# Nanobody design against a Vibrio winged helix-turn-helix protein

The target is a winged helix-turn-helix domain-containing protein from Vibrio.

Target sequence: PLFRSYITKSFSPRELLARIKTILRRSHVSSSTKLARKIRFGEWQIDTVTRQLIHIPSHAIKQLSGADLTLLSLFVSNSESILSRDDIAREIWGREADPLERGIDVQISRLRHHLEDKDRSLIITVRNKGYMLTTQAQYE

Starting nanobody, numbered sequentially along the chain: EVQLVESGGGVVQPGGSLRLSCVASRISLSENNMAWYRQTPGNQRDWLATILDTGATRYADSVKGRFTVSRDNAKNTVYLQMNSLRPEDTALYYCRDFDNDYWGQGTLVTVSS

A model of the two together, with the target as the first chain:
Amino acid sequence: PLFRSYITKSFSPRELLARIKTILRRSHVSSSTKLARKIRFGEWQIDTVTRQLIHIPSHAIKQLSGADLTLLSLFVSNSESILSRDDIAREIWGREADPLERGIDVQISRLRHHLEDKDRSLIITVRNKGYMLTTQAQYE
Amino acid sequence: EVQLVESGGGVVQPGGSLRLSCVASRISLSENNMAWYRQTPGNQRDWLATILDTGATRYADSVKGRFTVSRDNAKNTVYLQMNSLRPEDTALYYCRDFDNDYWGQGTLVTVSS
Repeated sequence: PLFRSYITKSFSPRELLARIKTILRRSHVSSSTKLARKIRFGEWQIDTVTRQLIHIPSHAIKQLSGADLTLLSLFVSNSESILSRDDIAREIWGREADPLERGIDVQISRLRHHLEDKDRSLIITVRNKGYMLTTQAQYE
Repeated sequence: EVQLVESGGGVVQPGGSLRLSCVASRISLSENNMAWYRQTPGNQRDWLATILDTGATRYADSVKGRFTVSRDNAKNTVYLQMNSLRPEDTALYYCRDFDNDYWGQGTLVTVSS
């Protein structure tokens, strides 16, 4: 059905359209983000061809590894949605996360470092659920 | 049923101030990551500010220095203090609970002379 949950709202036509748009974004964002070369989110921009991360206000440029770019792309294509450790592990390593494994946390920490996210307010930790990029993405 | 209820919106002249409140029922906000958004007709909701369970905050460039997000756990309330308001701040303002993906119904802010 078109609703994710009854806990959020009434069923006005505008609210229904907004929920459909959110569902479609979750379902199809990866194919449209695959085509975009430049993606802006918050103060940052990535160039998916050159693998450069650009801080827009300062023009500072950082080169991302393939793993860092893959992880960042996953967050950006799922912005404002929770990504579980399993979601991340499947994207980066092609397998589910091992409960004792700390590699996901290391990858998140490295990504936060690149994004200068020292207080963890851009990529938040959602207790017992995973991680979320809290800003919207603009695809060009 | 869980509800987030925003209040404090209204009409104010440019340069004025407003304080918005977001009160939750049936859930505690004290350990949740919360945010404020705004929306103009025909557009997506724009993120404005986040306050983490740790107290850390982050702001969109468009409101940095003018808006302050804060929390009062005793009242189960998150606030948005809006200063130096501009006509472009006119919008419907929403709070969001990131942890549970809840949204409020919004409170309207109109900035006009």

All structures and outcomes here come from computational prediction, and no binding was measured.

## The CDR1 and CDR2 loops

If E31K and N32W are introduced together into CDR1, binding is predicted to weaken. Binder E31 forms a salt bridge and a backbone hydrogen bond with target R127, which binder N32 only grazes. The variant cannot be placed reliably on the target. Lysine may repel R127 and tryptophan may crowd it, but their effects are not separated, and the starting design remains the current lead.

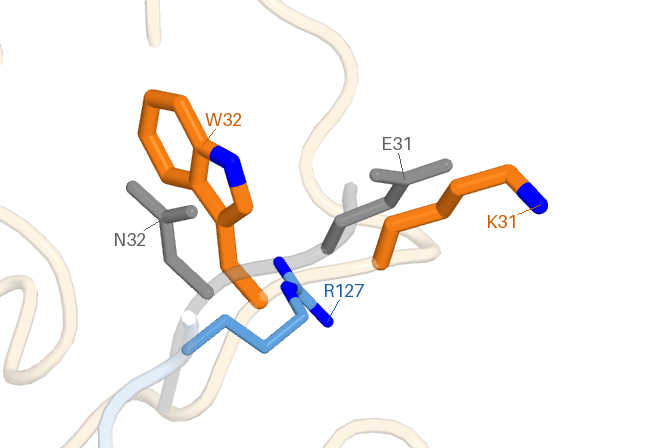
E31K and N32W near target R127, with old side chains in gray, new ones in orange and target residues in blue. The close-ups each come from a single predicted structure, whose polar contacts are dashed; the text goes by what most predictions agree on, which may be fewer bonds.

One would expect the CDR2 variant T57V to bind more weakly than the current lead. Binder T57 makes only glancing contact with target D119, and valine swaps its hydroxyl for a methyl group. The binding mode becomes uncertain, which so slight a contact does not explain.

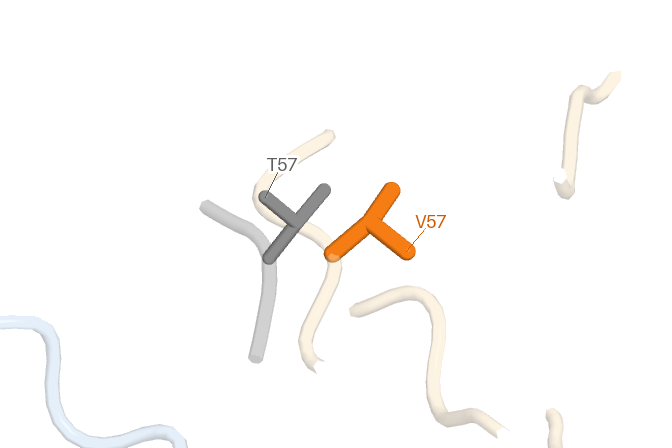
T57V, with no target residue close enough to be drawn.

## The central face and its neighboring loops

R96A, in CDR3, probably makes a far worse binder. Binder R96 donates a hydrogen bond to the backbone of E80, in a target loop. Alanine has neither the reach nor a side-chain donor, and the model finds no dependable placement, suggesting that this bond helps anchor the nanobody.

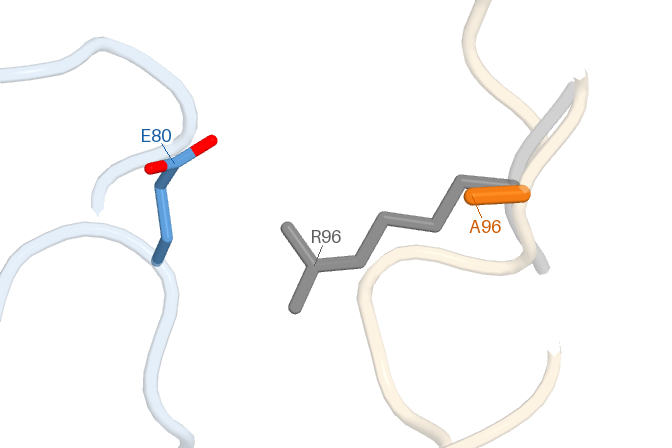
The R96A variant laid onto the earlier design's pose, beside target E80.

T50I, in CDR2, is predicted to reduce target engagement. Binder T50 has no consistent partner on the target, yet the complex becomes poorly defined with isoleucine. No lost contact accounts for this, although a larger, nonpolar side chain may fit badly here.

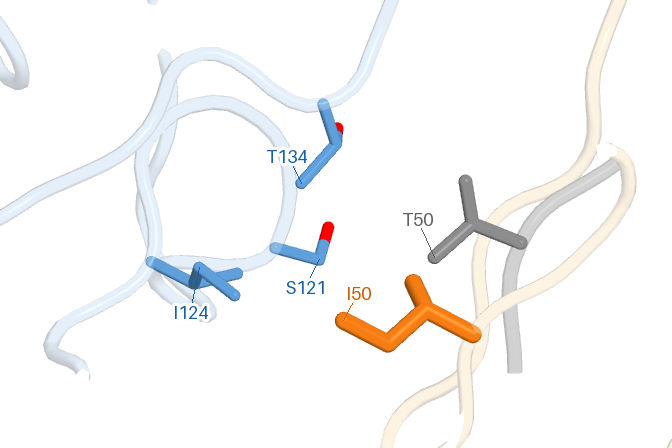
T50I with target S121, I124 and T134.

Modelled with the target, the double variant R58F and F98Q appears a far weaker binder and has no well-defined orientation. In the current lead, binder R58 of CDR2 rests against target S121 and L122, while binder F98 of CDR3 covers target I124, M132 and T134. One mutation removes a charge and the other puts a polar amide on a largely hydrophobic patch. Either could be responsible.

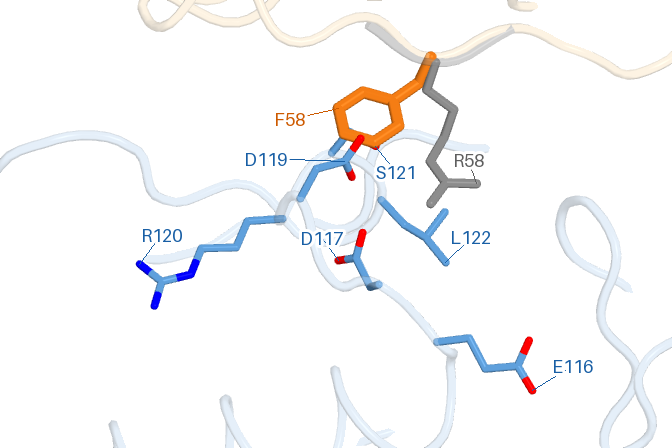
R58F, with the variant laid onto the earlier design's pose, beside target E116, D117, D119, R120, S121 and L122.

The predicted affinity of T50L trails that of the current lead. Like isoleucine, leucine leaves the docking uncertain. Two differently branched hydrophobic residues give the same result, so binder position 50 may need threonine's small size, its hydroxyl or both.

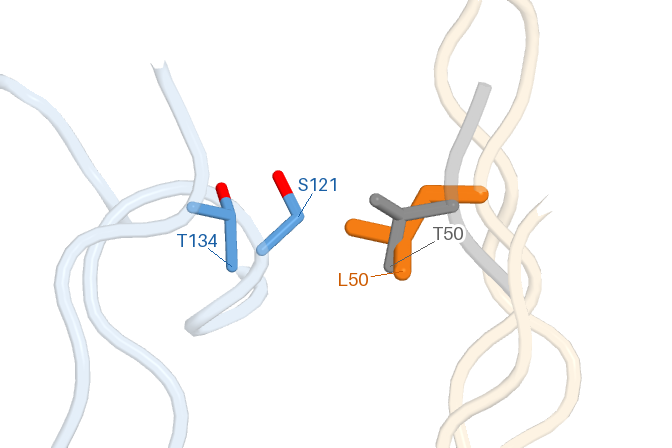
T50L with target S121 and T134.

## CDR3 and the target strands

If D99N is introduced into CDR3, binding is predicted to improve. Both aspartate and asparagine lie against target V126 and make a backbone hydrogen bond with target K129, so the contacts do not explain the gain. A neutral amide may be easier to bury beside valine than a carboxylate. This variant becomes the current lead.

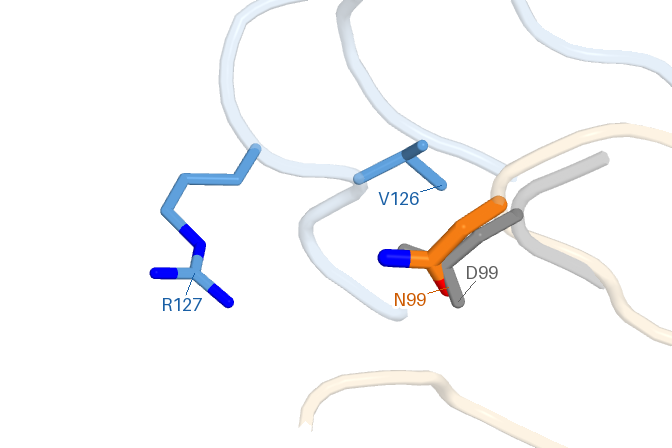
D99N with target V126 and R127.

One would expect F98L to bind far more tightly than the current lead. Leucine keeps phenylalanine's contacts with I124 and M132 on the target strands but gives up target T134, and binder Y37 loses its packing against target E80. A compact aliphatic side chain may seat better here than a rigid ring, even though it touches less. The current lead now carries D99N and F98L.

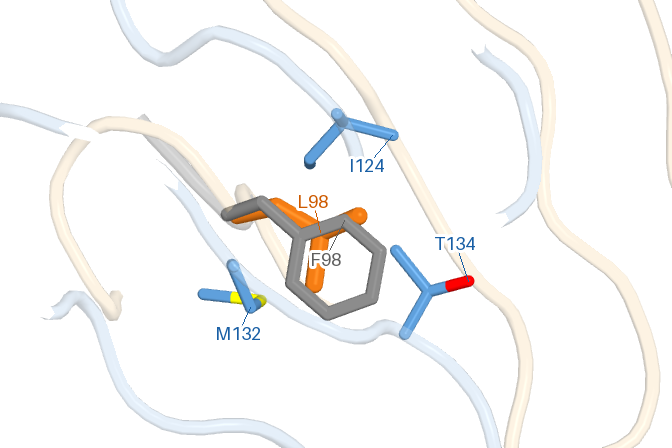
F98L with target I124, M132 and T134, the old binder laid onto the new pose.

## The CDR2 edge and the flanks of CDR3

T57S with R58G probably makes a far worse binder. In the current lead, binder T57 just brushes target D119 and S121. Binder R58 does much more, forming a salt bridge with target D117 and a hydrogen bond with S121 while lying against S121 and L122. The variant has no reliable placement. Losing the arginine side chain is a plausible cause, but T57S may contribute.

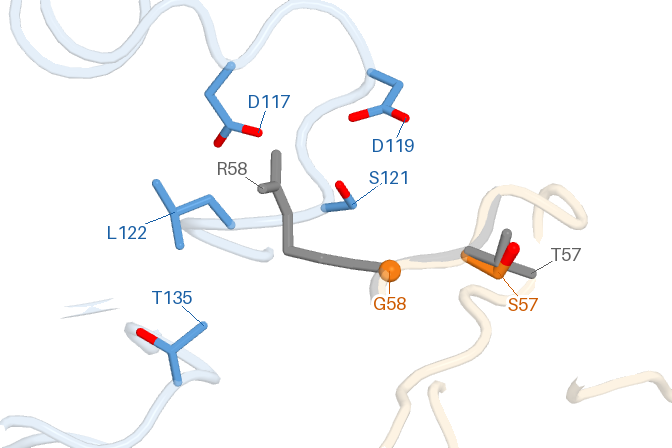
R58G and T57S, with the variant laid onto the earlier design's pose, beside target D117, D119, S121, L122 and T135.

N99Y is predicted to reduce target engagement sharply. Binder N99 sits against target V126 with its backbone bonded to target K129, whereas the tyrosine variant yields no trustworthy complex. The ring may be too large to allow that close backbone approach.

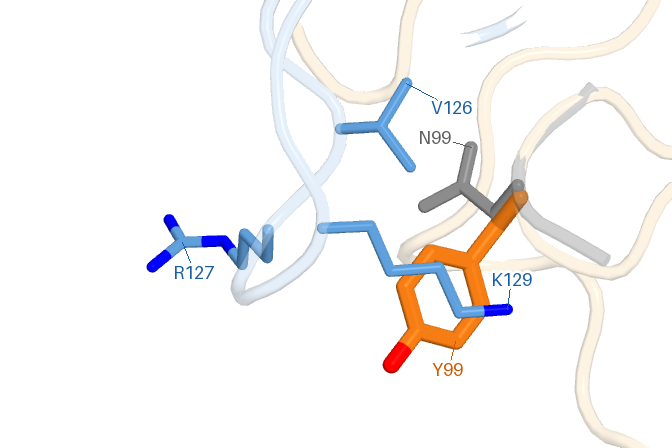
The N99Y variant laid onto the earlier design's pose, beside target V126, R127 and K129.

In the model, R96K appears a far weaker binder. Lysine keeps the positive charge but only skims target E80, and the hydrogen bond to its backbone disappears. Binder Y37 regains its packing against E80 without rescuing the variant. Arginine's reach and guanidinium geometry therefore seem to matter beyond charge alone.

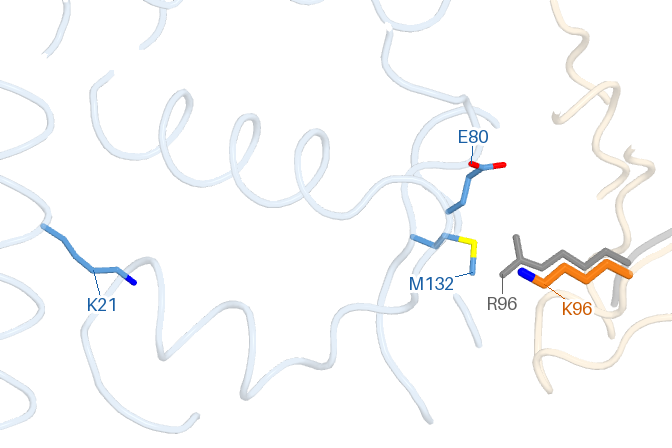
R96K with target K21, E80 and M132.

The predicted affinity conferred by L52T and N100D together far exceeds that of the current lead. In CDR2, threonine keeps leucine's contact with target S121 but releases target I124. In CDR3, aspartate turns a marginal contact with target K129 into a salt bridge. Elsewhere, binder Y37 settles against target E80, and binder T50 now both contacts and hydrogen bonds to target T134.

The new charge pair and a closer seating of CDR2 could each help, and neither mutation is tested alone. Both join D99N and F98L in the current lead.

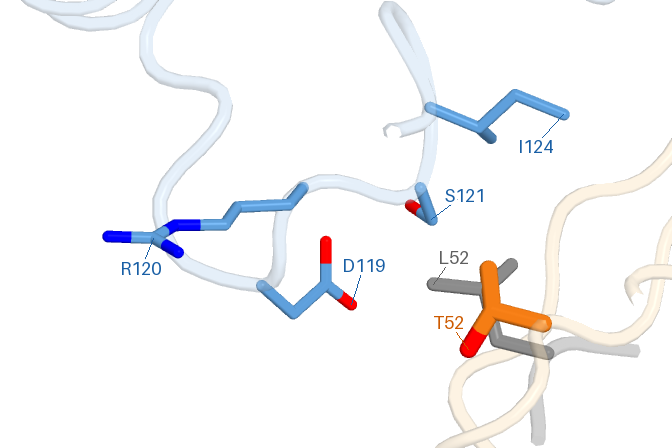
L52T with target D119, R120, S121 and I124.

## The strand surface and its polar rim

If N33R and L98K are introduced, binding is predicted to weaken greatly. Binder N33 of CDR1 lies against target I124 and hydrogen bonds to the backbone of target T125, while binder L98 covers I124 and M132. With both replaced, the model cannot settle on a complex. Long, charged side chains probably suit this hydrophobic surface poorly, though their separate costs are unknown.

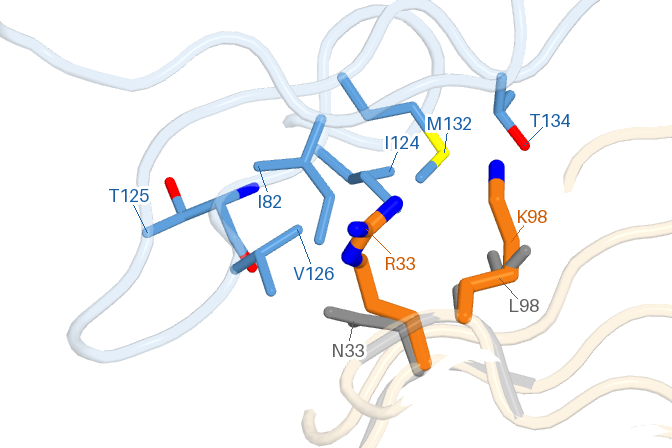
L98K and N33R, with the variant laid onto the earlier design's pose, beside target I82, I124, T125, V126, M132 and T134.

One would expect R58Q with D100E to bind about as tightly as the current lead, which is retained. Binder E100 preserves the salt bridge with target K129. Binder Q58 loses target D117 and L122, but keeps its hydrogen bond and packing with S121 and reaches T134. Binder T57 gains a backbone hydrogen bond with S121 as binder T52 loses touch with it. The D117 salt bridge thus seems dispensable in this combination, perhaps because other contacts compensate.

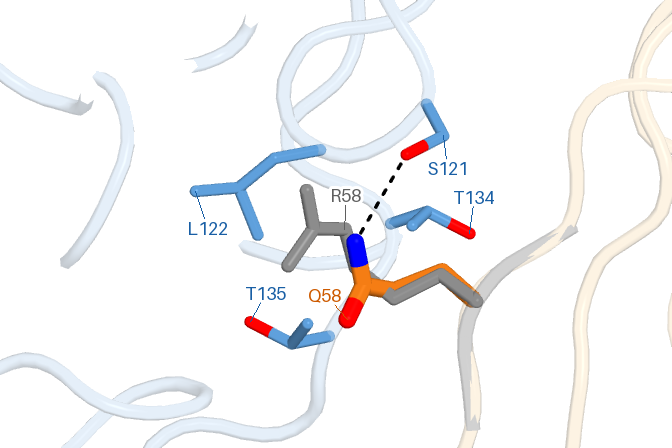
R58Q with target S121, L122, T134 and T135, the old binder laid onto the new pose.

E31Y with N99D probably makes a worse binder. Binder Y31 lies against target R127 in place of the salt bridge, while binder D99 keeps the contacts with target V126 and K129. Hydrogen bonds are also lost from binder D46 and the W47 backbone to target Q136, and from binder T50 to target T134. The result agrees with the earlier preference for asparagine at 99, but the missing salt bridge may also count.

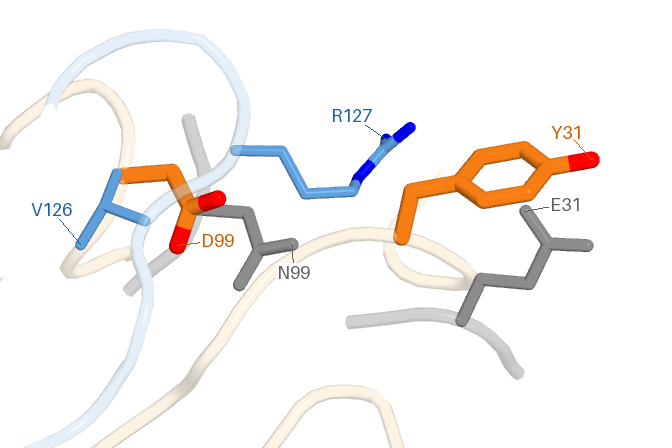
N99D and E31Y with target V126 and R127.

## CDR3 and the framework contacts

L98H is predicted to reduce target engagement. Histidine still touches target I124 and M132, but framework residue D46 of the binder loses its hydrogen bond to target Q136. A polar ring is probably a poorer partner than leucine for these nonpolar side chains.

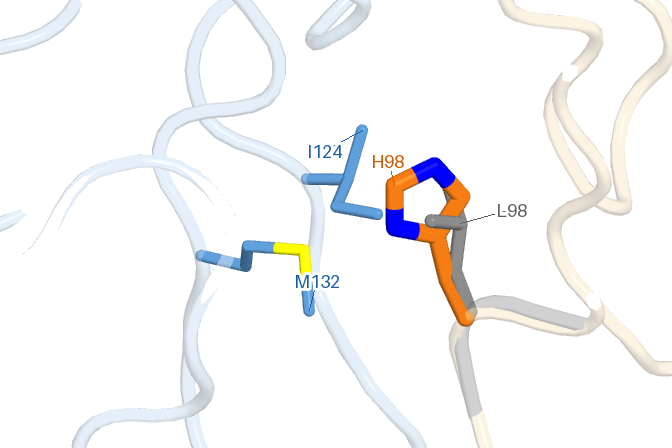
L98H with target I124 and M132, the old binder laid onto the new pose.

Modelled in the complex, R96G appears a far weaker binder. Glycine loses the bond to the target E80 backbone and finds no lasting substitute. Binder D46 loses its hydrogen bond to target Q136, while binder W47 and T50 lose packing and a hydrogen bond, respectively, with target T134. Binder E31 gains a backbone hydrogen bond with target R127, and binder W103 meets target P13. These scattered changes suggest that the nanobody shifts without its arginine anchor.

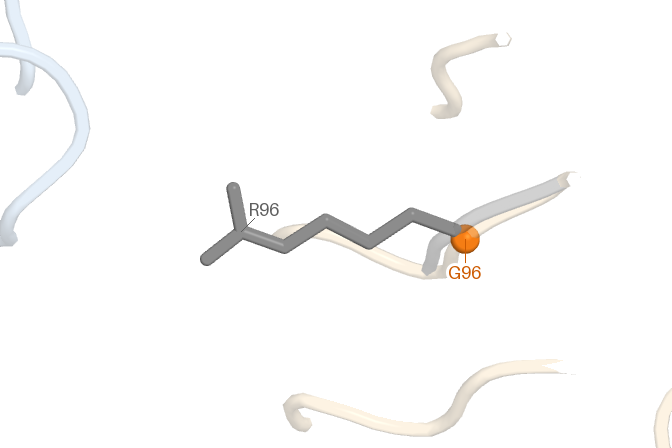
R96G, with the old binder laid onto the new pose and no target residue close enough to be drawn.

The predicted affinity of L98F with N99S trails that of the current lead. Binder F98 again reaches target T134 as well as I124 and M132. Binder S99 keeps the backbone bond with target K129 but no longer touches V126. The W47 packing and T50 hydrogen bond at T134 disappear, as does the bond from binder D46 to target Q136. Phenylalanine may displace those binder residues from T134, though serine's share of the loss is unresolved.

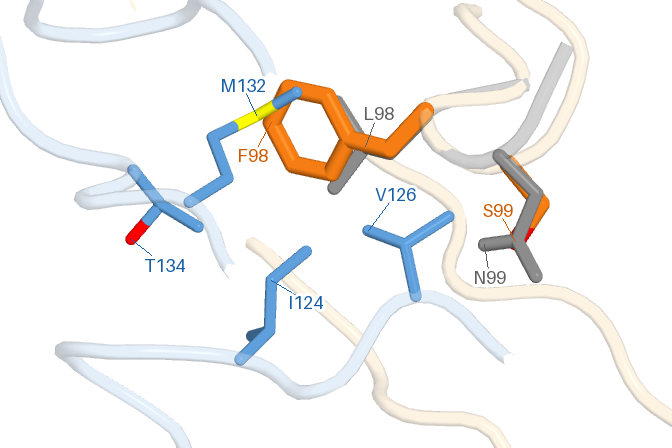
L98F and N99S with target I124, V126, M132 and T134, the old binder laid onto the new pose.

## What the target wants from a binder

The best design carries L52T, F98L, D99N and N100D. It is predicted to bind far better than the starting nanobody, with a confidently modelled interface.

Final sequence: EVQLVESGGGVVQPGGSLRLSCVASRISLSENNMAWYRQTPGNQRDWLATITDTGATRYADSVKGRFTVSRDNAKNTVYLQMNSLRPEDTALYYCRDLNDDYWGQGTLVTVSS

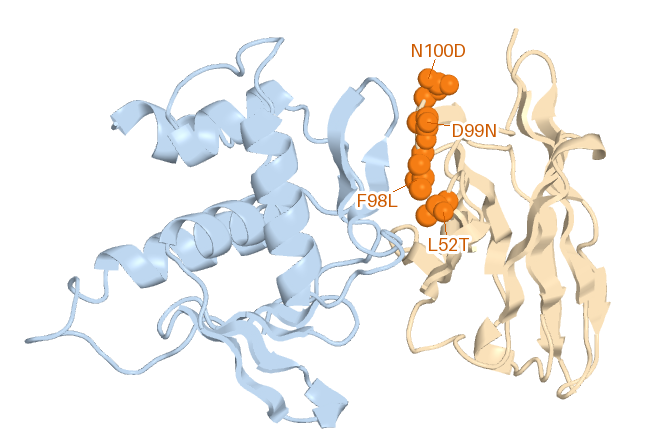
The whole final complex, with the target in pale blue, the binder in pale orange and side chains that differ from the start as orange spheres.

The predictions favor an interface centered on CDR3. Binder position 96 needs arginine to reach the target E80 backbone, with alanine, glycine and even lysine faring far worse. Position 98 prefers leucine against target I124 and M132 over phenylalanine or histidine. Position 99 prefers a modest, neutral asparagine beside target V126 to aspartate or bulky tyrosine. An acidic residue at 100 pairs with target K129, and either aspartate or glutamate can make that bridge.

Around this core, the favored design keeps binder E31 opposite target R127 and binder N33 bonded to the target T125 backbone, although neither is varied alone. CDR2 presents small, polar threonines at 50 and 52 to target T134 and S121. Arginine or, in the combination tested, glutamine at 58 also hydrogen bonds to S121. The binder framework adds Y37 against target E80, D46 and W47 at target Q136, and a salt bridge from K64 to target E43.

The predictions argue against larger hydrophobic residues at binder position 50, valine at 57, polar or charged groups at 98 and any of the tested replacements for R96. They reward side chains that fit their site and let neighboring contacts form, even when a larger one would touch more of the target.